# Designing a minibinder against a fungal haloacid dehalogenase

A helical glutamine, with a phenylalanine and a leucine close by, marks the binding site on this target, a type II haloacid dehalogenase from Sordariomyceta. The structures here are models, so read every effect on binding as a prediction, not a measurement.

Target sequence: MSNKKTIIAFDLYGTLLSTSSIAHELALHFGDEKAQSIAALWRRYQLEYTFRMNSMSLYKPFLEITHTSLYHALSEHKLSLSEADVGRIMNAYNSLTIFPDVSSGLENLAKDTEIIAHVFSNGTNEMVSESVNKSPQLSGFRQLFKELITVEEVECYKPHPKVYEHLVRKARGDVRREDREGVWLVSGNPFDIVGARAVGLQTCWVDRMGDGWMDRLGELASGGPHVVVKGVDEAVREIQRMSRS

Starting binder, 73 residues: DIVEEYRSLEARVYGDDGDDAADFASMSPEQRVAQAIILLKNAKQDGLDSETIREVEALLERAERQAEAEEAS

Structure prediction before any mutation:
């Protein structure tokens, strides 16, 4: 079909949902300073574990990765929590808050009939479904997302090419070069941008820290983002502008 | 009445009787407008027939009038 609509696949954790908001739950136990450090390290090990699983040709669900990497971050801080407290933190993970720019971006997109939106995540089907459906800020947008696409369906983590091919197959029905045209990844995660770029997707990086594009792995691979923005609201506007003739 | 209309159109657009739709009844008028906007987007995007699209447009207008009426009071 020559008349393909533009696709936006939104990364979830670190793009729509702030993973640093978990620091509030940790601060109840350790105070604000340590909570920020633990949350940052936890996110780093969480992602590192997914890369290591890919390298070993293994898969464990993201929930297990998230749970296990919390203990790693706590141990490195010389801290511990009871199983009950870990359980509470893990449950709060499913109700992370959105970034401030997300609602207006999604509201804009809700009025656009030419762009199809998906969620595309390292999370499990259950984690992603709960994160979208139980979030007060995202649940009203659930039906905006045509699919909640996860890596669990192919048991391999971003940035493996197989995961982005899975996205294209779900969105377009096939994975030929022409099927990748007009498929955008919107992500705050540099590794996700580089991975999507490597399989020929269009890429919009959301600069959450305001530091500019610092990742250099793209120089050794397929390059950096096609578009850099400061928020999901700007991402939607830029993609809308670029998809017009 | 608007709740029953939404549920009927929701089933035609999404193909789902949906427990998700149970929340429409408890939504504020502004939230109902937002849901009708998304429903309209999806009906157009999925290429549904013009009669269904017109019914969703009418639903959106009703939701908008109810939101305006509550704001005025």
């Amino acid at each position: 079909m020559s008349n393909k609509k533009t696709i936006i696949a939104f990364d979830l954790y670190g793009t729509l949902l702030s993973t640093s908001s978990i620091a509030h739950e940790l601060a109840l136990h350790f105070g604000d300073e340590k909570a920020q450090s633990i949350a940052a390290l936890w996110r780093r090990y969480q992602l590192e574990y997914t890369f290591r699983m890919n390298s070993m040709s293994l898969y464990k669900p993201f929930l297990e990765i998230t749970h296990t990497s919390l203990y790693h971050a706590l141990s490195e801080h010389k801290l511990s929590l009871s199983e009950a407290d870990v359980g509470r933190i893990m449950n709060a993970y499913n109700s992370l808050t959105i970034f401030p720019d997300v609602s207006s971006g999604l509201e804009n997109l809700a009025k656009d009939t030419e762009i199809i939106a998906h969620v595309f995540s390292n999370g499990t089907n259950e984690m992603v479904s709960e994160s979208v459906n139980k979030s007060p800020q995202l649940s009203g947008f659930r039906q905006l997302f045509k699919e909640l696409i996860t890596v669990e369906e192919v048991e391999c983590y971003k940035p493996h090419p197989k995961v982005y091919e899975h996205l294209v197959r779900k969105a377009r029905g096939d994975v030929r070069r022409e099927d990748r045209e007009g498929v955008w990844l919107v992500s705050g995660n540099p590794f996700d941008i580089v991975g999507a770029r490597a399989v020929g997707l269009q890429t919009c990086w959301v600069d959450r820290m305001g530091d500019g594009w610092m990742d250099r792995l793209g120089e050794l691979a397929s390059g950096g983002p096609h578009v850099v923005v400061k928020g999901v609201d700007e991402a939607v506007r830029e993609i809308q502008r670029m998809s017009r003739s | 009445d608007i709740v029953e209309e939404y549920r009927s159109l929701e089933a035609r657009v999404y193909g789902d009787d949906g427990d998700d739709a149970a929340d429409f009844a408890s939504m504020s008028p502004e939230q109902r407008v937002a849901q009708a906007i998304i429903l309209l987007k999806n009906a157009k995007q999925d290429g549904l027939d013009s009669e269904t699209i017109r019914e969703v447009e009418a639903l959106l207008e009703r939701a908008e009038r109810q939101a305006e009426a509550e704001e005025a009071s």

That glutamine is the target's Q143, initially met by binder residues Y14, I38 and N42. The binder's second helix supplies most of the contacts, reaching across to target residues 110–116. Each trial mutates the best design so far, called the incumbent, and is compared with it.

Trial 1. I37R/Q45I/R65E leaves predicted binding about the same. On helix 2, R37 lies against the target's A110 and K111, as isoleucine did. I45 gives up glutamine's hydrogen bonds to the backbone of target T113 and I115 and instead rests against T113 and I116. Position 65 is off the interface. The starting design stays.

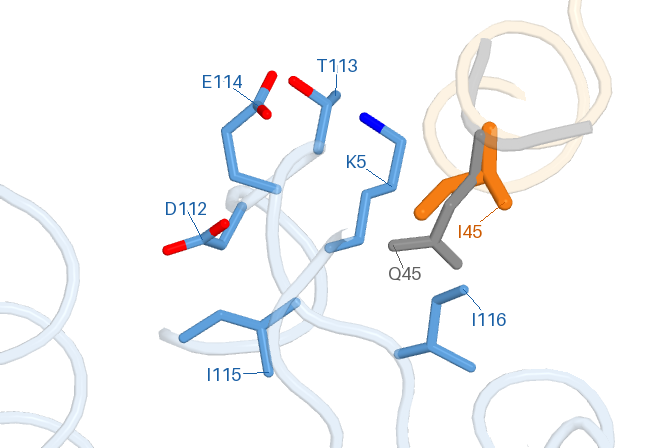
Q45I near target K5, T113, I115 and I116, with the old side chain gray, the new one orange and target residues blue. The close-ups each come from a single predicted structure, whose polar contacts are dashed; the text goes by what most predictions agree on, which may be fewer bonds.

Trial 2. D17R/I53V/A67L is predicted to boost binding. Loop residue D17 had no lasting contact, whereas R17 hydrogen-bonds to target Q143, despite the nearby positive charges of target R142 and K146. Positions 53 and 67 on helix 3 stay clear of the target, so the arginine is the likeliest contributor. This becomes the incumbent.

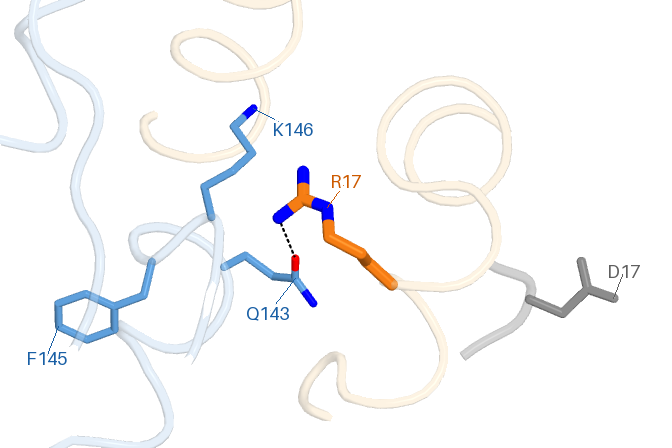
D17R beside target Q143 and K146, with the old binder overlaid on the new pose.

Trial 3. Y14F/Q35S/N42T is strongly disfavored by the calculation. F14, on helix 1, still leans on target Q143, but the shorter S35 and T42 lose hydrogen bonds to the backbone of target G140 and Q143, respectively. Binder D46 also loses its salt bridge to target K146. Lost polar anchoring may explain why the variant is dropped.

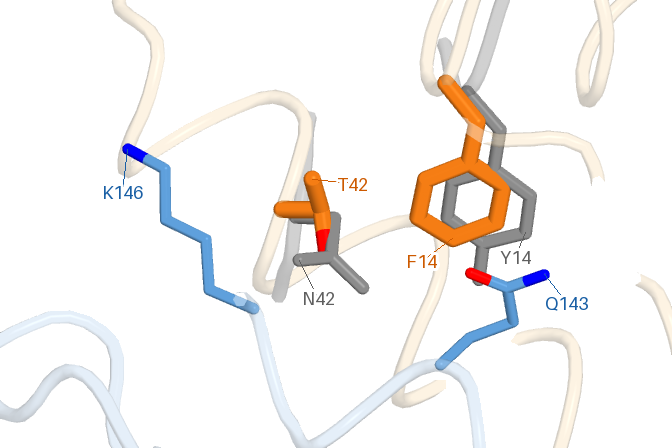
Y14F and N42T near target Q143 and K146.

Trial 4. A34L/I37R/Q45I gives a better predicted binder. On helix 2, L34 reaches the target's F141, which alanine did not. R37 stays against target A110 and K111, and I45 trades backbone bonds for nonpolar contact with K5, T113 and I116. Those two mutations brought no gain in trial 1, which points to the leucine, though the backgrounds differ. All three are carried forward.

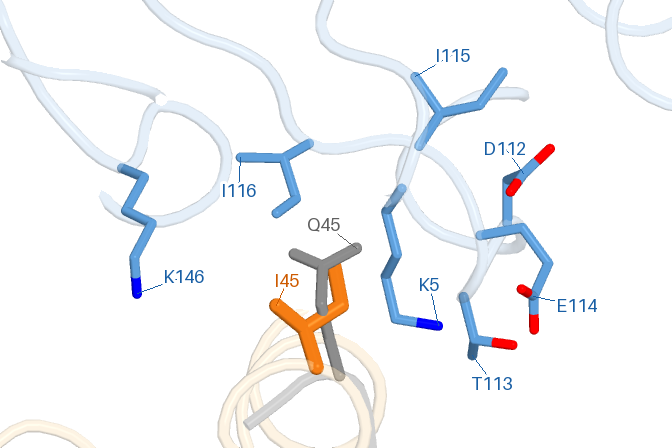
Q45I among target K5, T113 and I116.

Trial 5. With Q35A/I38L/E68A, computed binding hardly moves. A35 cannot hydrogen-bond to target G140, and L38 exchanges contact with F141 for A110 while keeping Q143 and L144. Position 68 touches nothing on the target. The G140 bond therefore looks dispensable, shifting suspicion in trial 3 toward positions 14 and 42. The incumbent stands.

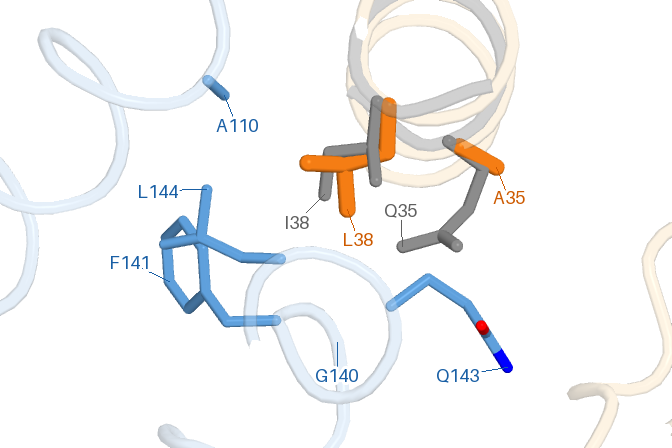
I38L and Q35A near target A110, G140, F141 and L144.

Trial 6. R17L/L34K/N42T is predicted to diminish binding sharply. L17 and T42 both lose hydrogen bonds to target Q143, although binder Q35 switches to it from G140. K34 leaves the F141 ring, a poorer partner for a charged tip than for leucine, and only grazes target E107. Any of these losses could matter, and nothing is kept.

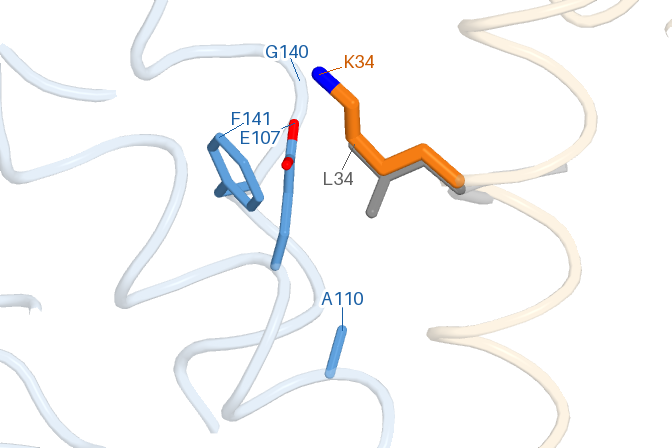
L34K near target E107 and F141.

Trial 7. R37K/K41A/K44R is computed to be highly unfavorable, and the model cannot place the binder reliably. In the incumbent, K41 lies along target A110 and L144 and donates hydrogen bonds to the backbone of L109, D112 and I115. Alanine has neither the reach nor the amino group. Since the other two mutations are conservative, K41A is the main suspect. The variant is discarded.

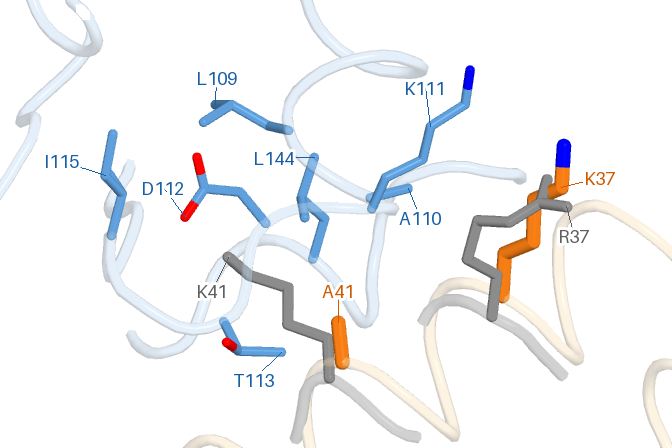
K41A and R37K by target L109, A110, D112 and I115.

Trial 8. Y14F/Q35E/K41L makes a far poorer predicted binder, with no dependable pose. Leucine is nonpolar like lysine's stem but cannot bond to the target's backbone carbonyls. Y14 also loses its hydroxyl, and position 35 gains a negative charge where it met G140, so the cause is not isolated. The incumbent remains.

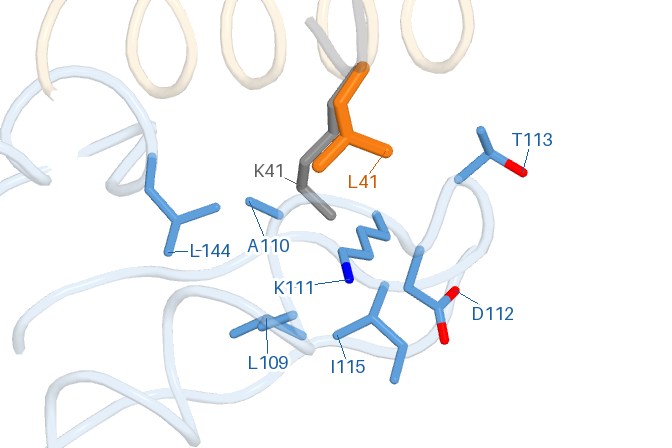
K41L facing target L109, D112, I115 and L144.

Trial 9. The calculation heavily disfavors Y14V/I38T/I45N and finds no convincing placement. Y14 had covered target Q143, I38 had met F141, Q143 and L144, and I45 had met K5, T113 and I116. Smaller or more polar replacements plausibly strip away too much nonpolar surface at once. None is retained.

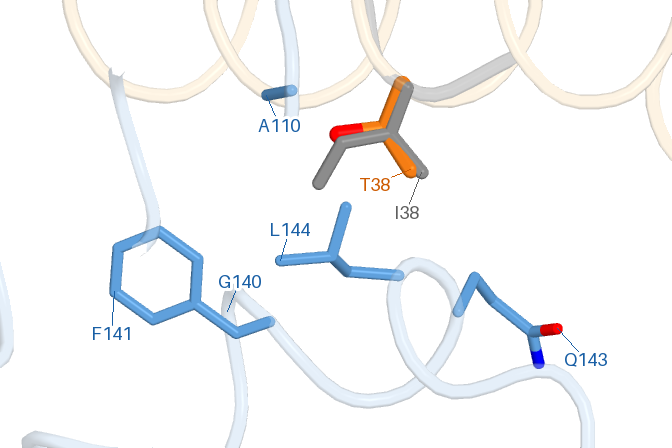
I38T near target F141, Q143 and L144, with the variant overlaid on the earlier pose.

Trial 10. D20T/R37S/K41Y has little net effect on predicted binding. Y41 spreads over target L109, A110, D112, T113 and L144 and keeps a hydrogen bond to the I115 backbone. A long side chain with a donor at its tip can apparently stand in for lysine. S37 only brushes A110 and K111, T20 makes no lasting contact, and the I45–I116 and D46–K146 contacts with the target disappear. The incumbent is unchanged.

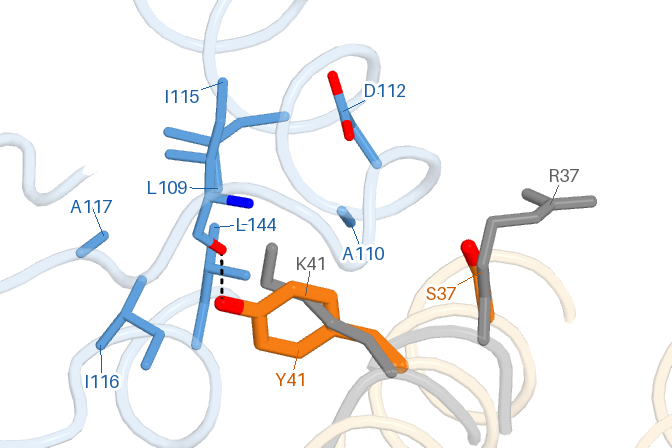
K41Y and R37S near target L109, A110, I115 and L144.

Trial 11. I38V/I45K/D46K is predicted to diminish binding greatly, leaving the pose uncertain. Valine shortens the side chain that met target F141 and L144. The new lysines would put positive charge near target K5 and K146, the latter formerly D46's salt-bridge partner. Repulsion is a reasonable but unproven explanation, and the variant is set aside.

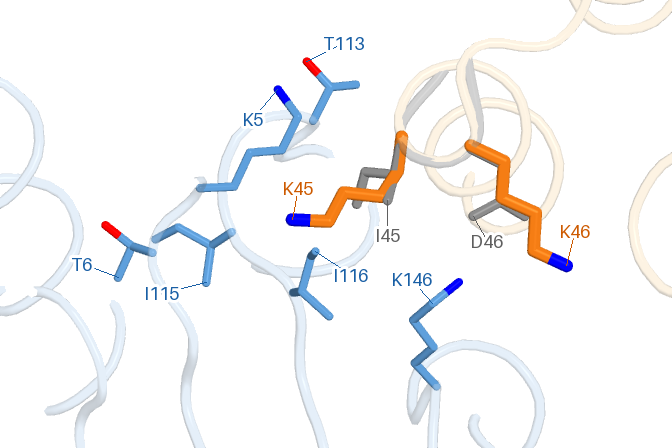
I45K and D46K near target K5 and K146, with the variant overlaid on the earlier pose.

Trial 12. D20F/A22V/I38L is favored by the calculation. Where D20 had no stable contact, F20 lies against target R142 and Q143, and its backbone hydrogen-bonds to Q143, which V22 just skims. Binder D19 gains a salt bridge to R142, while R17 moves its hydrogen bond from Q143 to the K146 backbone. L38 again swaps F141 for A110. That swap brought no evident gain in trial 5, so the loop probably accounts for the improvement. This is the new incumbent.

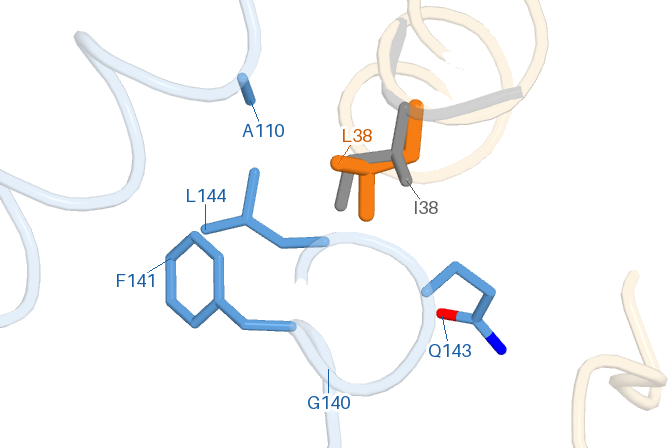
I38L among target A110, F141, Q143 and L144.

Trial 13. R17H/N42H/I45L yields a poorer predicted binder. H42 preserves the bond to the target's Q143 backbone, and L45 keeps isoleucine's partners while adding E114. H17, shorter and mostly uncharged, loses arginine's bond to the K146 backbone and its salt bridge with target E147. That seems the likeliest cost, and the mutations are not adopted.

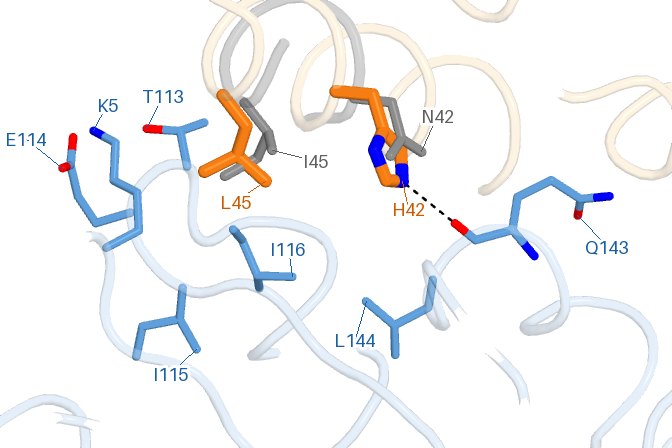
I45L and N42H near target K5, T113, I116 and Q143.

Trial 14. F20Q/L38I/I45N is computed to be very unfavorable. Q20 scarcely reaches target Q143, and the neighboring R17 and D19 lose their bonds to K146 and R142. N45 hydrogen-bonds to target K5 but leaves T113. Isoleucine at 38 served earlier incumbents, so the lost ring or the polar residue at 45 is more probably responsible. The incumbent holds.

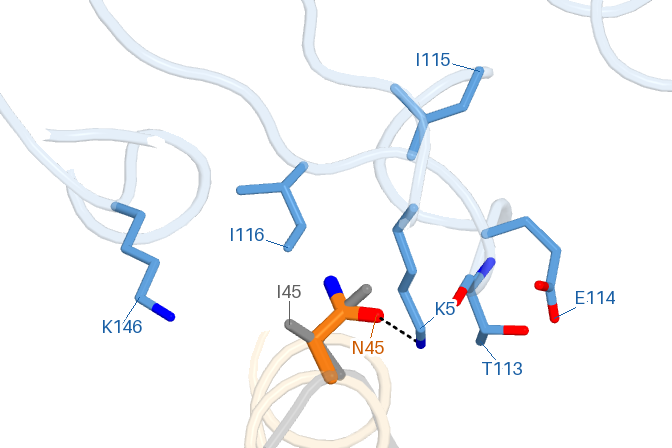
I45N beside target K5, T113 and I116.

Trial 15. Q35L/L38Y/K41T is strongly disfavored by the calculation, which settles on no trustworthy pose. Threonine is probably too short for the target backbone that K41 reached, and tyrosine may crowd the space by A110 and L144. L35 also cannot bond to G140, though trial 5 tolerated that loss. Nothing carries forward.

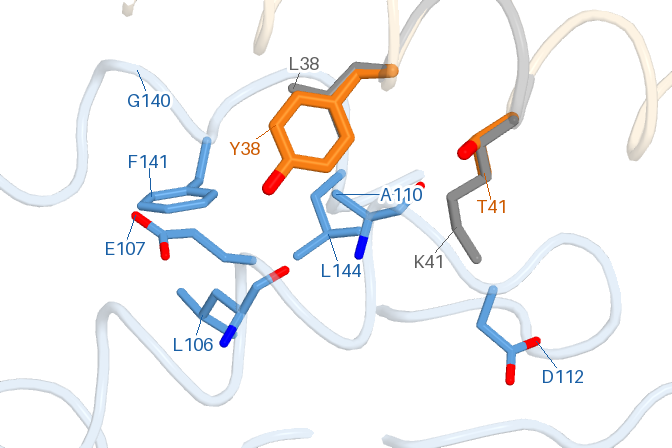
L38Y and K41T near target A110, D112 and L144, with the variant overlaid on the earlier pose.

Trial 16. Y14G/D19E/L38M produces a much poorer predicted binder. Glycine removes the ring from target Q143, and E19 fails to keep the R142 salt bridge. Binder R17 loses its K146 bond, and F20 loses R142 and its bond to Q143. M38 still meets Q143 and L144, so a displaced loop is the more likely cause. The variant is rejected.

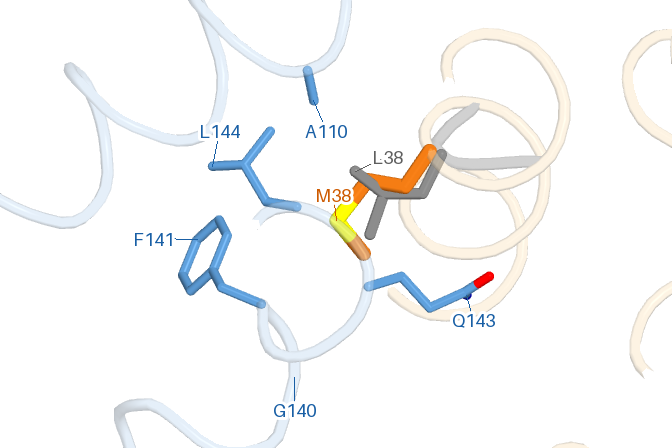
L38M near target F141, Q143 and L144.

The best design overall comes from trial 12 and combines D17R/D20F/A22V/A34L/I37R/I38L/Q45I/I53V/A67L. It is a far better predicted binder than the start, with a confidently modeled interface.

Final sequence: DIVEEYRSLEARVYGDRGDFAVDFASMSPEQRVLQARLLLKNAKIDGLDSETVREVEALLERAERQLEAEEAS

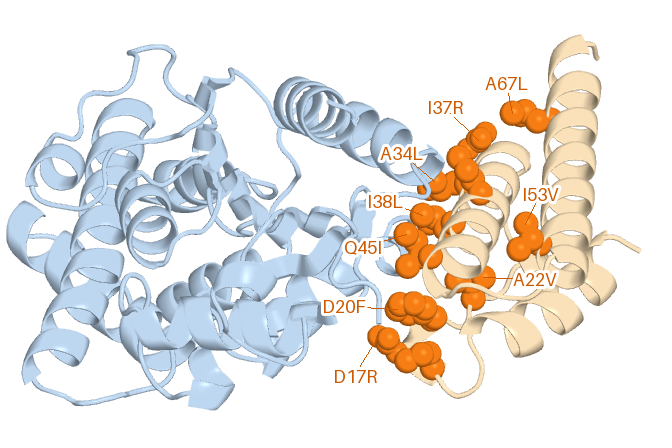
The final complex, with the target pale blue, the binder pale orange and side chains that differ from the start as orange spheres.

What does this target want? Because mutations came in groups, each preference is an inference. On binder helix 2, the predictions favor leucine at 34 against target F141 and a medium aliphatic residue at 38 against Q143 and L144. Position 41 suits a long hydrogen-bond donor, lysine or tyrosine, that reaches the backbone around I115. They also favor N42 bonding to the Q143 backbone, isoleucine or glutamine at 45, and D46 opposite K146. Positions 35 and 37 appear more forgiving.

On helix 1 and the following loop, the predictions favor Y14 and F20 around target Q143, with D19 paired to R142 and R17 reaching K146 and E147. They argue against short or purely nonpolar residues at 41, threonine at 42, small or bulky aromatic residues at 38, lysines at 34, 45 and 46, and giving up Y14, R17 or F20.